The binding site on this gamma-glutamylcyclotransferase family protein from Alphaproteobacteria poses a mixed chemical problem. Its strands and loops present leucines and a phenylalanine alongside exposed backbone, glutamates and an arginine. A binder has to cover the nonpolar surface while accommodating the polar groups around it.

Target sequence: MTHRVFVYGTLKSGFPNHHLLKGCECFGGAASVPTYKMIENGFPVILPDPQGKPLAGEIYTVDDETLARLDRLEREGSSYDRKLIDVTLQLASGERLPTKAFIYVGREERFGRAFARGPFYETVNERGELDWKAGA

Starting design, a 120-residue nanobody (VHH): DVQLVESGGGLVQAGGSLGLSCAASGTTISNHYVGWYRQAPGKQREMVATSFDGFPPRYADSAKGRFTISRDNAKNTVYLQMNSLKPEDTAVYYCNYVRFSPGKPGIQYWGQGTQVTVSS

Predicted structure:
Amino acid sequence: MTHRVFVYGTLKSGFPNHHLLKGCECFGGAASVPTYKMIENGFPVILPDPQGKPLAGEIYTVDDETLARLDRLEREGSSYDRKLIDVTLQLASGERLPTKAFIYVGREERFGRAFARGPFYETVNERGELDWKAGA
Amino acid sequence: DVQLVESGGGLVQAGGSLGLSCAASGTTISNHYVGWYRQAPGKQREMVATSFDGFPPRYADSAKGRFTISRDNAKNTVYLQMNSLKPEDTAVYYCNYVRFSPGKPGIQYWGQGTQVTVSS
Repeated sequence: MTHRVFVYGTLKSGFPNHHLLKGCECFGGAASVPTYKMIENGFPVILPDPQGKPLAGEIYTVDDETLARLDRLEREGSSYDRKLIDVTLQLASGERLPTKAFIYVGREERFGRAFARGPFYETVNERGELDWKAGA
Repeated sequence: DVQLVESGGGLVQAGGSLGLSCAASGTTISNHYVGWYRQAPGKQREMVATSFDGFPPRYADSAKGRFTISRDNAKNTVYLQMNSLKPEDTAVYYCNYVRFSPGKPGIQYWGQGTQVTVSS
């Protein structure tokens, strides 16, 4: 069985954990439809927030074994929850293609205090999407 | 090289049916956006139908209820079944495939097109 995963942090191309996606097909640049706030703690953590921003990221197609490895990296059910969300893929023509992908979202009970304190990561790309860059 | 070869176009009477095929080579269509666009004389190219694995097909309003996009990933082929054809459906029909790269916008690849002519 294959799944689509939207990655916005350390799993992105050129980032430390990307090796877990070795051999997986990439679906280029994408943006989340839901909005989030983000904090940085050596790695990005997001929580849903209607006053937040869309995320910039990448989509990969993964099999069940790779998804299980990603769940272990993200400590799914403990630190992060895997959720299915709406995303858009950007075409060079300017057309946006709707699709769905899994995302790893921080758990409120794990990160809520950190989010209450801030500061929030606020670097955006030219489309106003949060674009995490390590050490930014 | 990615190549898309459309076939199945031709002349058909209004109310008739026609099936188009698009054979892809140099890539696989599995887990990719594929679709059919058309361009009538003097008009801009317009989307007719798109398919992405795991999601319902999308159709232009002019095609909904009459046209059906399908794919056979094992044969690397995309199809468009066109029923209840009207003279307004006369156009060159193009197969489309979208290629993605990390962090970049997707690039559309096109076939040479196949002519569909619907006579009254």

Residues are numbered sequentially along each chain, not by an antibody scheme. Every structure and binding outcome here comes from a computed prediction of the interface, not from measurement.

In the starting model, the binder's CDR3 lies along target residues 26 to 29 and 89 to 92, using both side chains and backbone. CDR2 meets target Arg4 and the strand around Thr99, CDR1 reaches Glu25, Phe27 and Leu97, and framework Tyr37 hydrogen-bonds to target Glu95. Each step makes one substitution in the binder and is compared with the best design so far.

## Step 1: p.Gly106Ala

With p.Gly106Ala in CDR3, the design is predicted to bind far more weakly. The backbone of Gly106 hydrogen-bonds to the backbone of target Gln90 and Ala92, whereas the alanine variant cannot be placed reliably on the target. Even a methyl group may crowd this close approach, or the loop may need backbone angles that favor glycine. The starting design is kept.

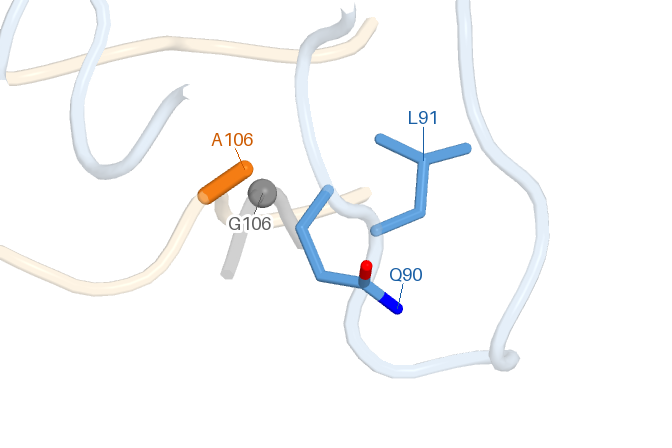
p.Gly106Ala laid onto the earlier design's pose near target Gln90 and Leu91, with the old side chain gray, the new one orange and target residues blue. Each close-up shows one of several predicted models, with close polar atoms joined by dashes; the discussion ignores those that don't recur across predictions.

## Step 2: p.Val98Arg

The predicted effect of p.Val98Arg, also in CDR3, is strongly negative. Val98 rests against target Leu91, a match between compact hydrocarbon side chains. With arginine, the model settles on no dependable binding arrangement. A long, charged side chain probably fits poorly in this nonpolar spot, and valine stays.

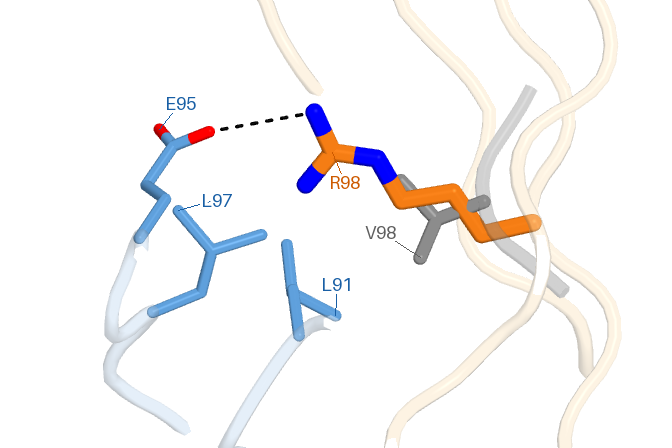
p.Val98Arg with target Leu91, Glu95 and Leu97.

## Step 3: p.Phe100Trp

The CDR3 substitution p.Phe100Trp is predicted to bind more tightly. Trp100 lies against the same target residues as the phenylalanine: Phe27, Gly28, Leu89 and Leu91. Its larger ring system plausibly covers this hydrophobic patch more fully. Elsewhere, binder Pro102 gains contact with target Ser13, while binder Tyr33 loses its contact with Leu89 and its hydrogen bond to the Pro98 backbone. This variant becomes the best design so far.

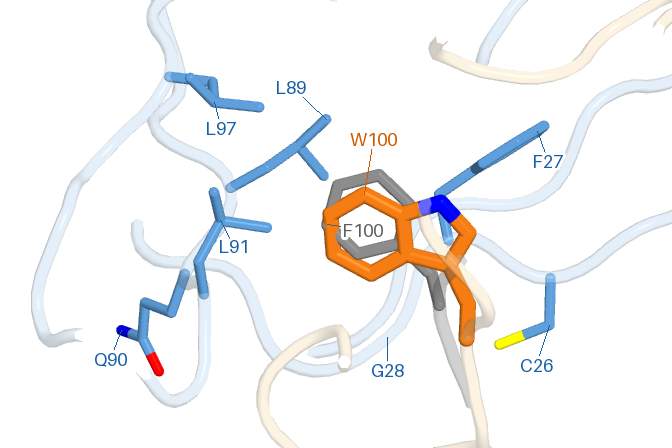
p.Phe100Trp among target Phe27, Gly28, Leu89, Leu91 and Leu97.

## Step 4: p.Gln108Tyr

Introducing p.Gln108Tyr in CDR3 has a negative predicted effect. Tyrosine keeps the glutamine's contact with target Leu91 and adds a hydrogen bond to Glu95. However, binder Tyr37 loses its own bond to Glu95, and binder Arg58 comes away from target Pro98. The new bond seems to replace an existing one while disturbing the fit elsewhere, so Gln108 is retained.

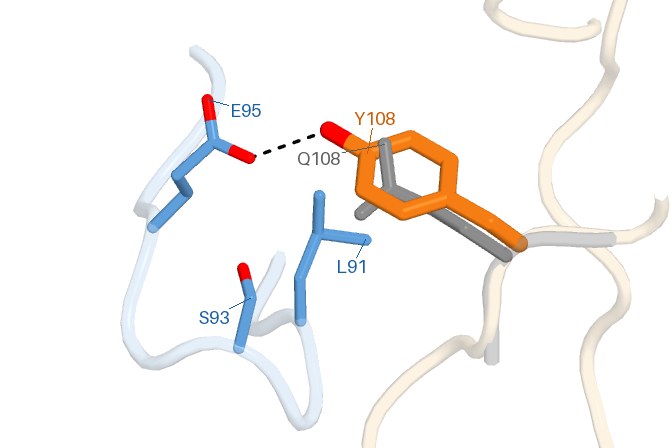
p.Gln108Tyr beside target Leu91, Ser93 and Glu95.

## Step 5: p.Ser101Gln

Predicted binding is essentially unchanged by p.Ser101Gln. At this CDR3 position, serine and glutamine both only graze target Cys26, Gly28 and Gly29, so the longer side chain finds no new partner. Binder Tyr33 recovers its Leu89 contact and its bond to the Pro98 backbone without evident benefit. The substitution is not carried forward.

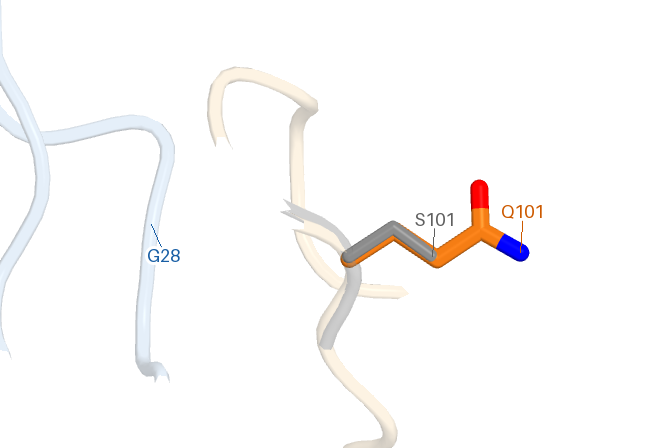
p.Ser101Gln near target Gly28.

## Step 6: p.Val98Phe

The p.Val98Phe variant is predicted to bind much more weakly. Valine's contact with target Leu91 gives way to a complex too uncertain to interpret. Phenylalanine is nonpolar, so charge alone cannot account for the results at this position. Both it and arginine are much larger than valine, which suggests that space is limited. Val98 remains.

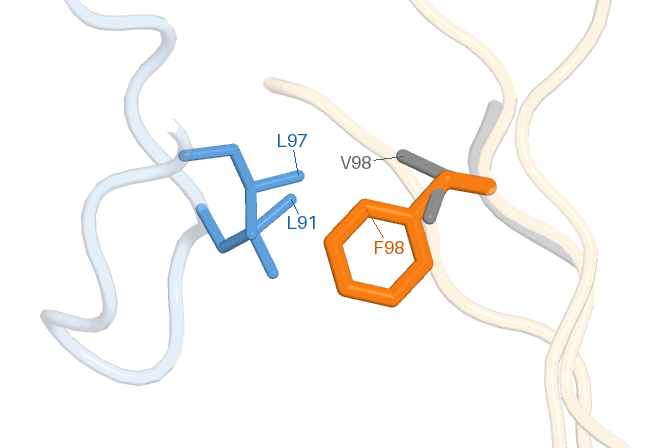
p.Val98Phe laid onto the earlier design's pose, with target Leu91 and Leu97.

## Step 7: p.Ile107Thr

For p.Ile107Thr in CDR3, the predicted effect is negative. Ile107 only brushes target Ala92, and threonine makes no consistent contact with the target. So small a change in contacts hardly explains the result. Isoleucine may help support the loop next to Gly106, and it is kept.

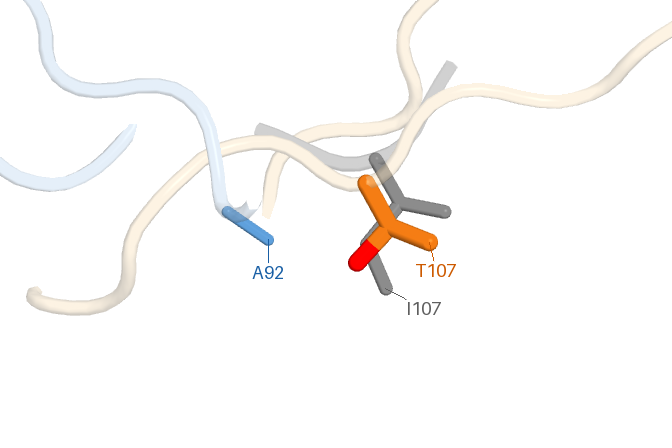
p.Ile107Thr near target Ala92.

## Step 8: p.Gly106Gln

Predicted binding becomes far weaker with p.Gly106Gln. In place of glycine's backbone pairing with target Gln90 and Ala92, there is again no trustworthy model of the complex. A small nonpolar side chain and a longer polar one fare alike here, suggesting that the difficulty lies in having a side chain at all. Gly106 stays.

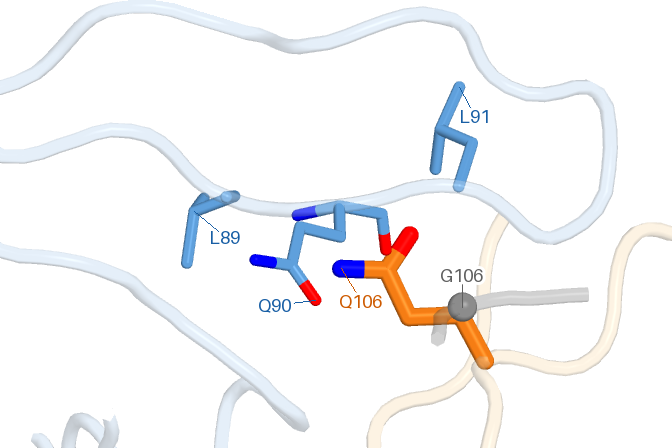
p.Gly106Gln laid onto the earlier design's pose beside target Leu89, Gln90 and Leu91.

## Step 9: p.Pro102Val

The design carrying p.Pro102Val is predicted to bind more weakly. Pro102, in CDR3, sits against target Ser13 and Cys26, but the valine variant's position on the target is uncertain. Valine is similar in size and also nonpolar, yet lacks the ring that restrains the backbone. Proline may therefore shape the loop as well as touch the target, and it is retained.

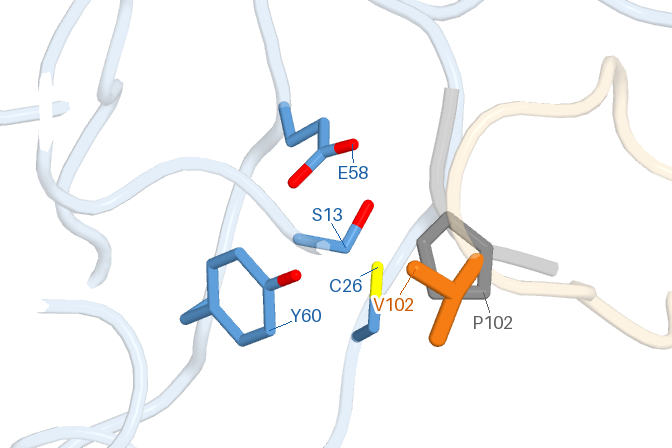
p.Pro102Val with target Ser13, Cys26, Glu58 and Tyr60.

## Step 10: p.His32Asn

In CDR1, p.His32Asn has a positive predicted effect. Histidine hydrogen-bonds to target Glu25, while asparagine gives up that bond and only lightly touches Phe27. The contacts do not explain the gain. An exposed hydrogen bond competes with water and may be worth little, and the smaller residue may sit more easily beside Phe27. Asn32 joins Trp100 in the best design so far.

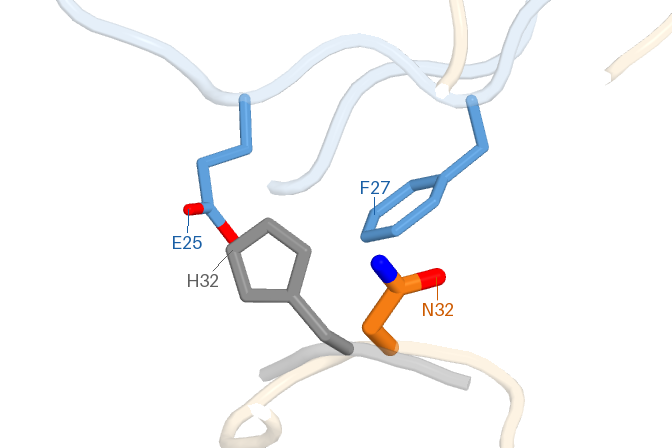
p.His32Asn near target Glu25 and Phe27.

## Step 11: p.Tyr33Leu

The predicted effect of p.Tyr33Leu in CDR1 is neutral. In the current model, Tyr33 lies against target Leu89 and Leu97, whereas leucine reaches only Leu97. An aliphatic side chain appears to serve about as well as the aromatic ring on this nonpolar surface. With nothing gained, Tyr33 stays.

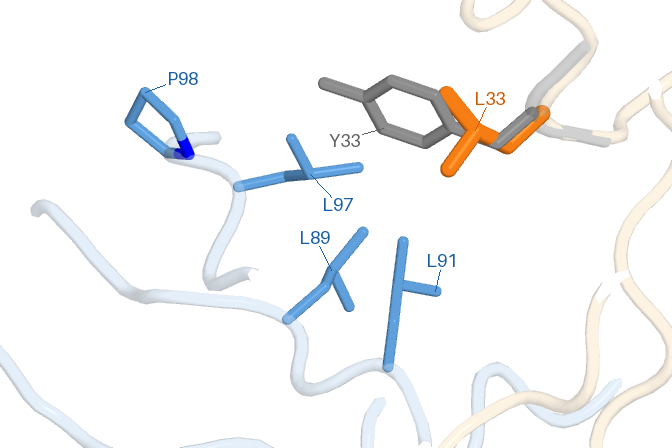
p.Tyr33Leu with target Leu89, Leu91, Leu97 and Pro98.

## Step 12: p.Arg58Met

With p.Arg58Met in CDR2, the design is predicted to bind about as tightly as before. Both side chains rest on target Pro98. This suggests that the contact relies on arginine's hydrocarbon stem, which methionine can mimic, and not on its charge. Arg58 is left in place.

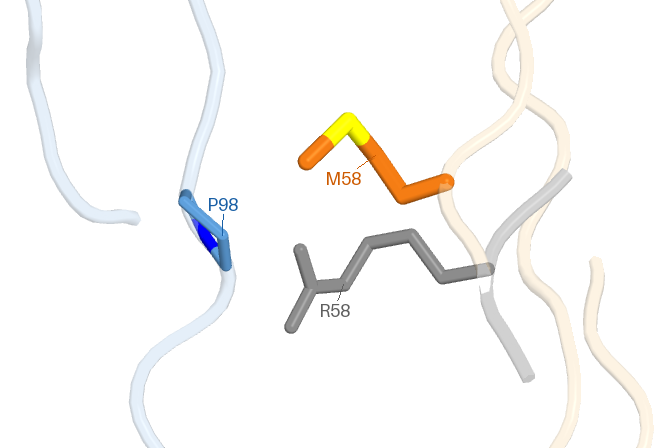
p.Arg58Met next to target Pro98.

## Step 13: p.Phe55Asp

The variant with p.Phe55Asp in CDR2 is predicted to bind more tightly. By this stage, Phe55 lies against only target Arg4. Aspartate forms a salt bridge with that arginine and a hydrogen bond to Thr99, and binder Trp100 gains contact with target Leu97. A carboxylate likely suits this positively charged, polar edge better than a hydrophobic ring does. Asp55 is carried forward with Asn32 and Trp100.

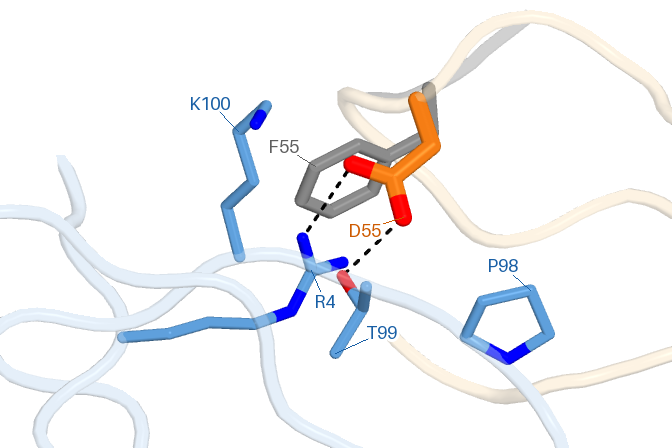
p.Phe55Asp with target Arg4, Pro98, Thr99 and Lys100.

## Step 14: p.Trp100Phe

Restoring the original residue through p.Trp100Phe has a negative predicted effect. Phenylalanine still meets target Phe27, Gly28, Leu89 and Leu91, but it does not reach Leu97 as tryptophan now does. Binder Asn32 also loses the contact it has developed with Phe27. Together with step 3, this supports a preference for the larger ring in both sequence backgrounds. Trp100 is kept.

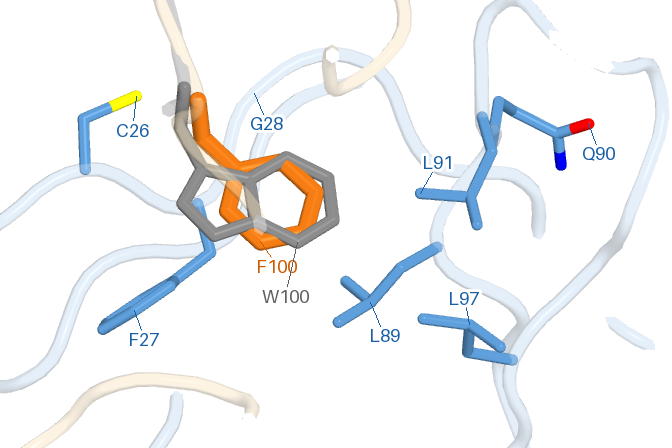
p.Trp100Phe among target Phe27, Gly28, Leu89, Leu91 and Leu97.

## Step 15: p.Asn31Arg

In CDR1, p.Asn31Arg leaves predicted binding about level. Asn31 now only skims target Glu25 and Phe27, while arginine forms a salt bridge with Glu25. The cost of removing water and ordering a flexible side chain may offset the attraction. As in step 10, bonding to Glu25 seems to offer little, and Asn31 remains.

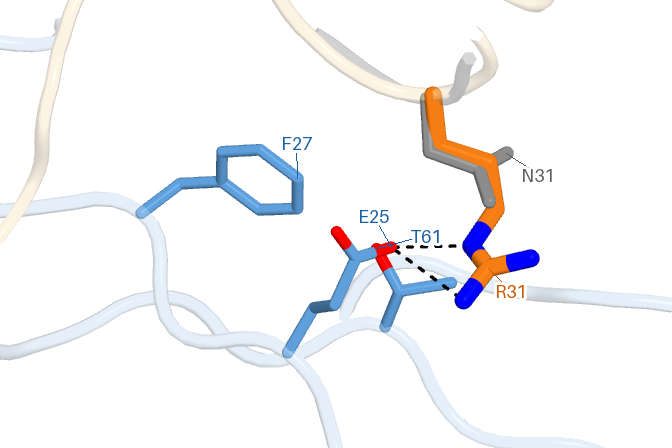
p.Asn31Arg near target Glu25, Phe27 and Thr61.

## Step 16: p.Tyr33Phe

Removing a hydroxyl group through p.Tyr33Phe makes no appreciable predicted difference. Tyrosine and phenylalanine both lie against target Leu97. Taken with the leucine variant, this suggests that the position supplies nonpolar contact and needs neither the hydroxyl nor the ring. The substitution is not adopted.

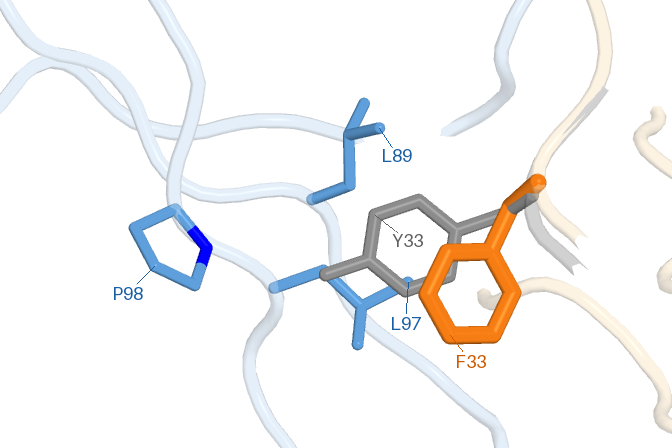
p.Tyr33Phe with target Leu89, Leu97 and Pro98.

## The resulting design

The best design overall carries p.His32Asn/p.Phe55Asp/p.Phe100Trp. It is predicted to bind far more tightly than the starting design, and its interface is modelled with confidence.

Final sequence: DVQLVESGGGLVQAGGSLGLSCAASGTTISNNYVGWYRQAPGKQREMVATSFDGDPPRYADSAKGRFTISRDNAKNTVYLQMNSLKPEDTAVYYCNYVRWSPGKPGIQYWGQGTQVTVSS

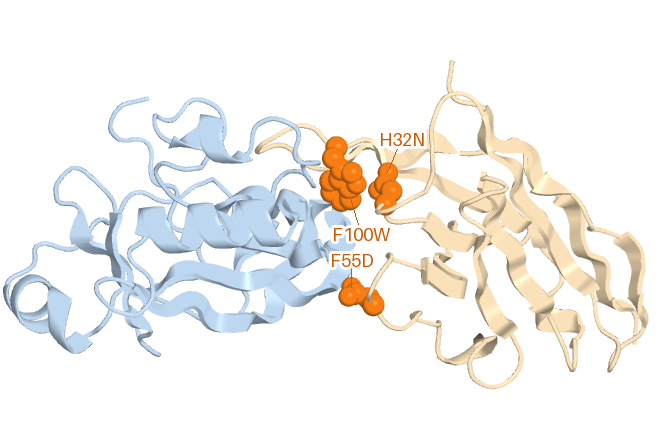
The whole final complex, with the target pale blue, the binder pale orange and the side chains that differ from the start as orange spheres.

## What this target wants from a binder

The predictions favor a large aromatic residue at binder position 100, with tryptophan covering target Phe27, Gly28, Leu89, Leu91 and Leu97. They also favor compact Val98 against target Leu91, and Gln108 over tyrosine. Binder Phe52, against target Arg4, Phe27, Leu89 and Thr99, and binder Tyr37, bonded to Glu95, contribute to the modelled interface but are not varied here.

CDR3 also attaches through its backbone: Gly103 and Lys104 pair with target Gly28 and Gly29, and Gly106 pairs with Gln90 and Ala92. The predictions favor keeping Gly106, Pro102 and Ile107, probably in part to preserve the loop's shape.

At the polar edge, they favor aspartate at binder position 55, facing target Arg4 and Thr99, and asparagine over histidine at position 32. Binder positions 31, 33, 58 and 101 tolerate the alternatives tried.

The changes to avoid, on these predictions, are a side chain at binder position 106, extra bulk at 98, and a new hydrogen bond that displaces an existing one. An added polar contact is not enough in itself: pairing with target Arg4 comes with a predicted gain, while pairing with Glu25 does not.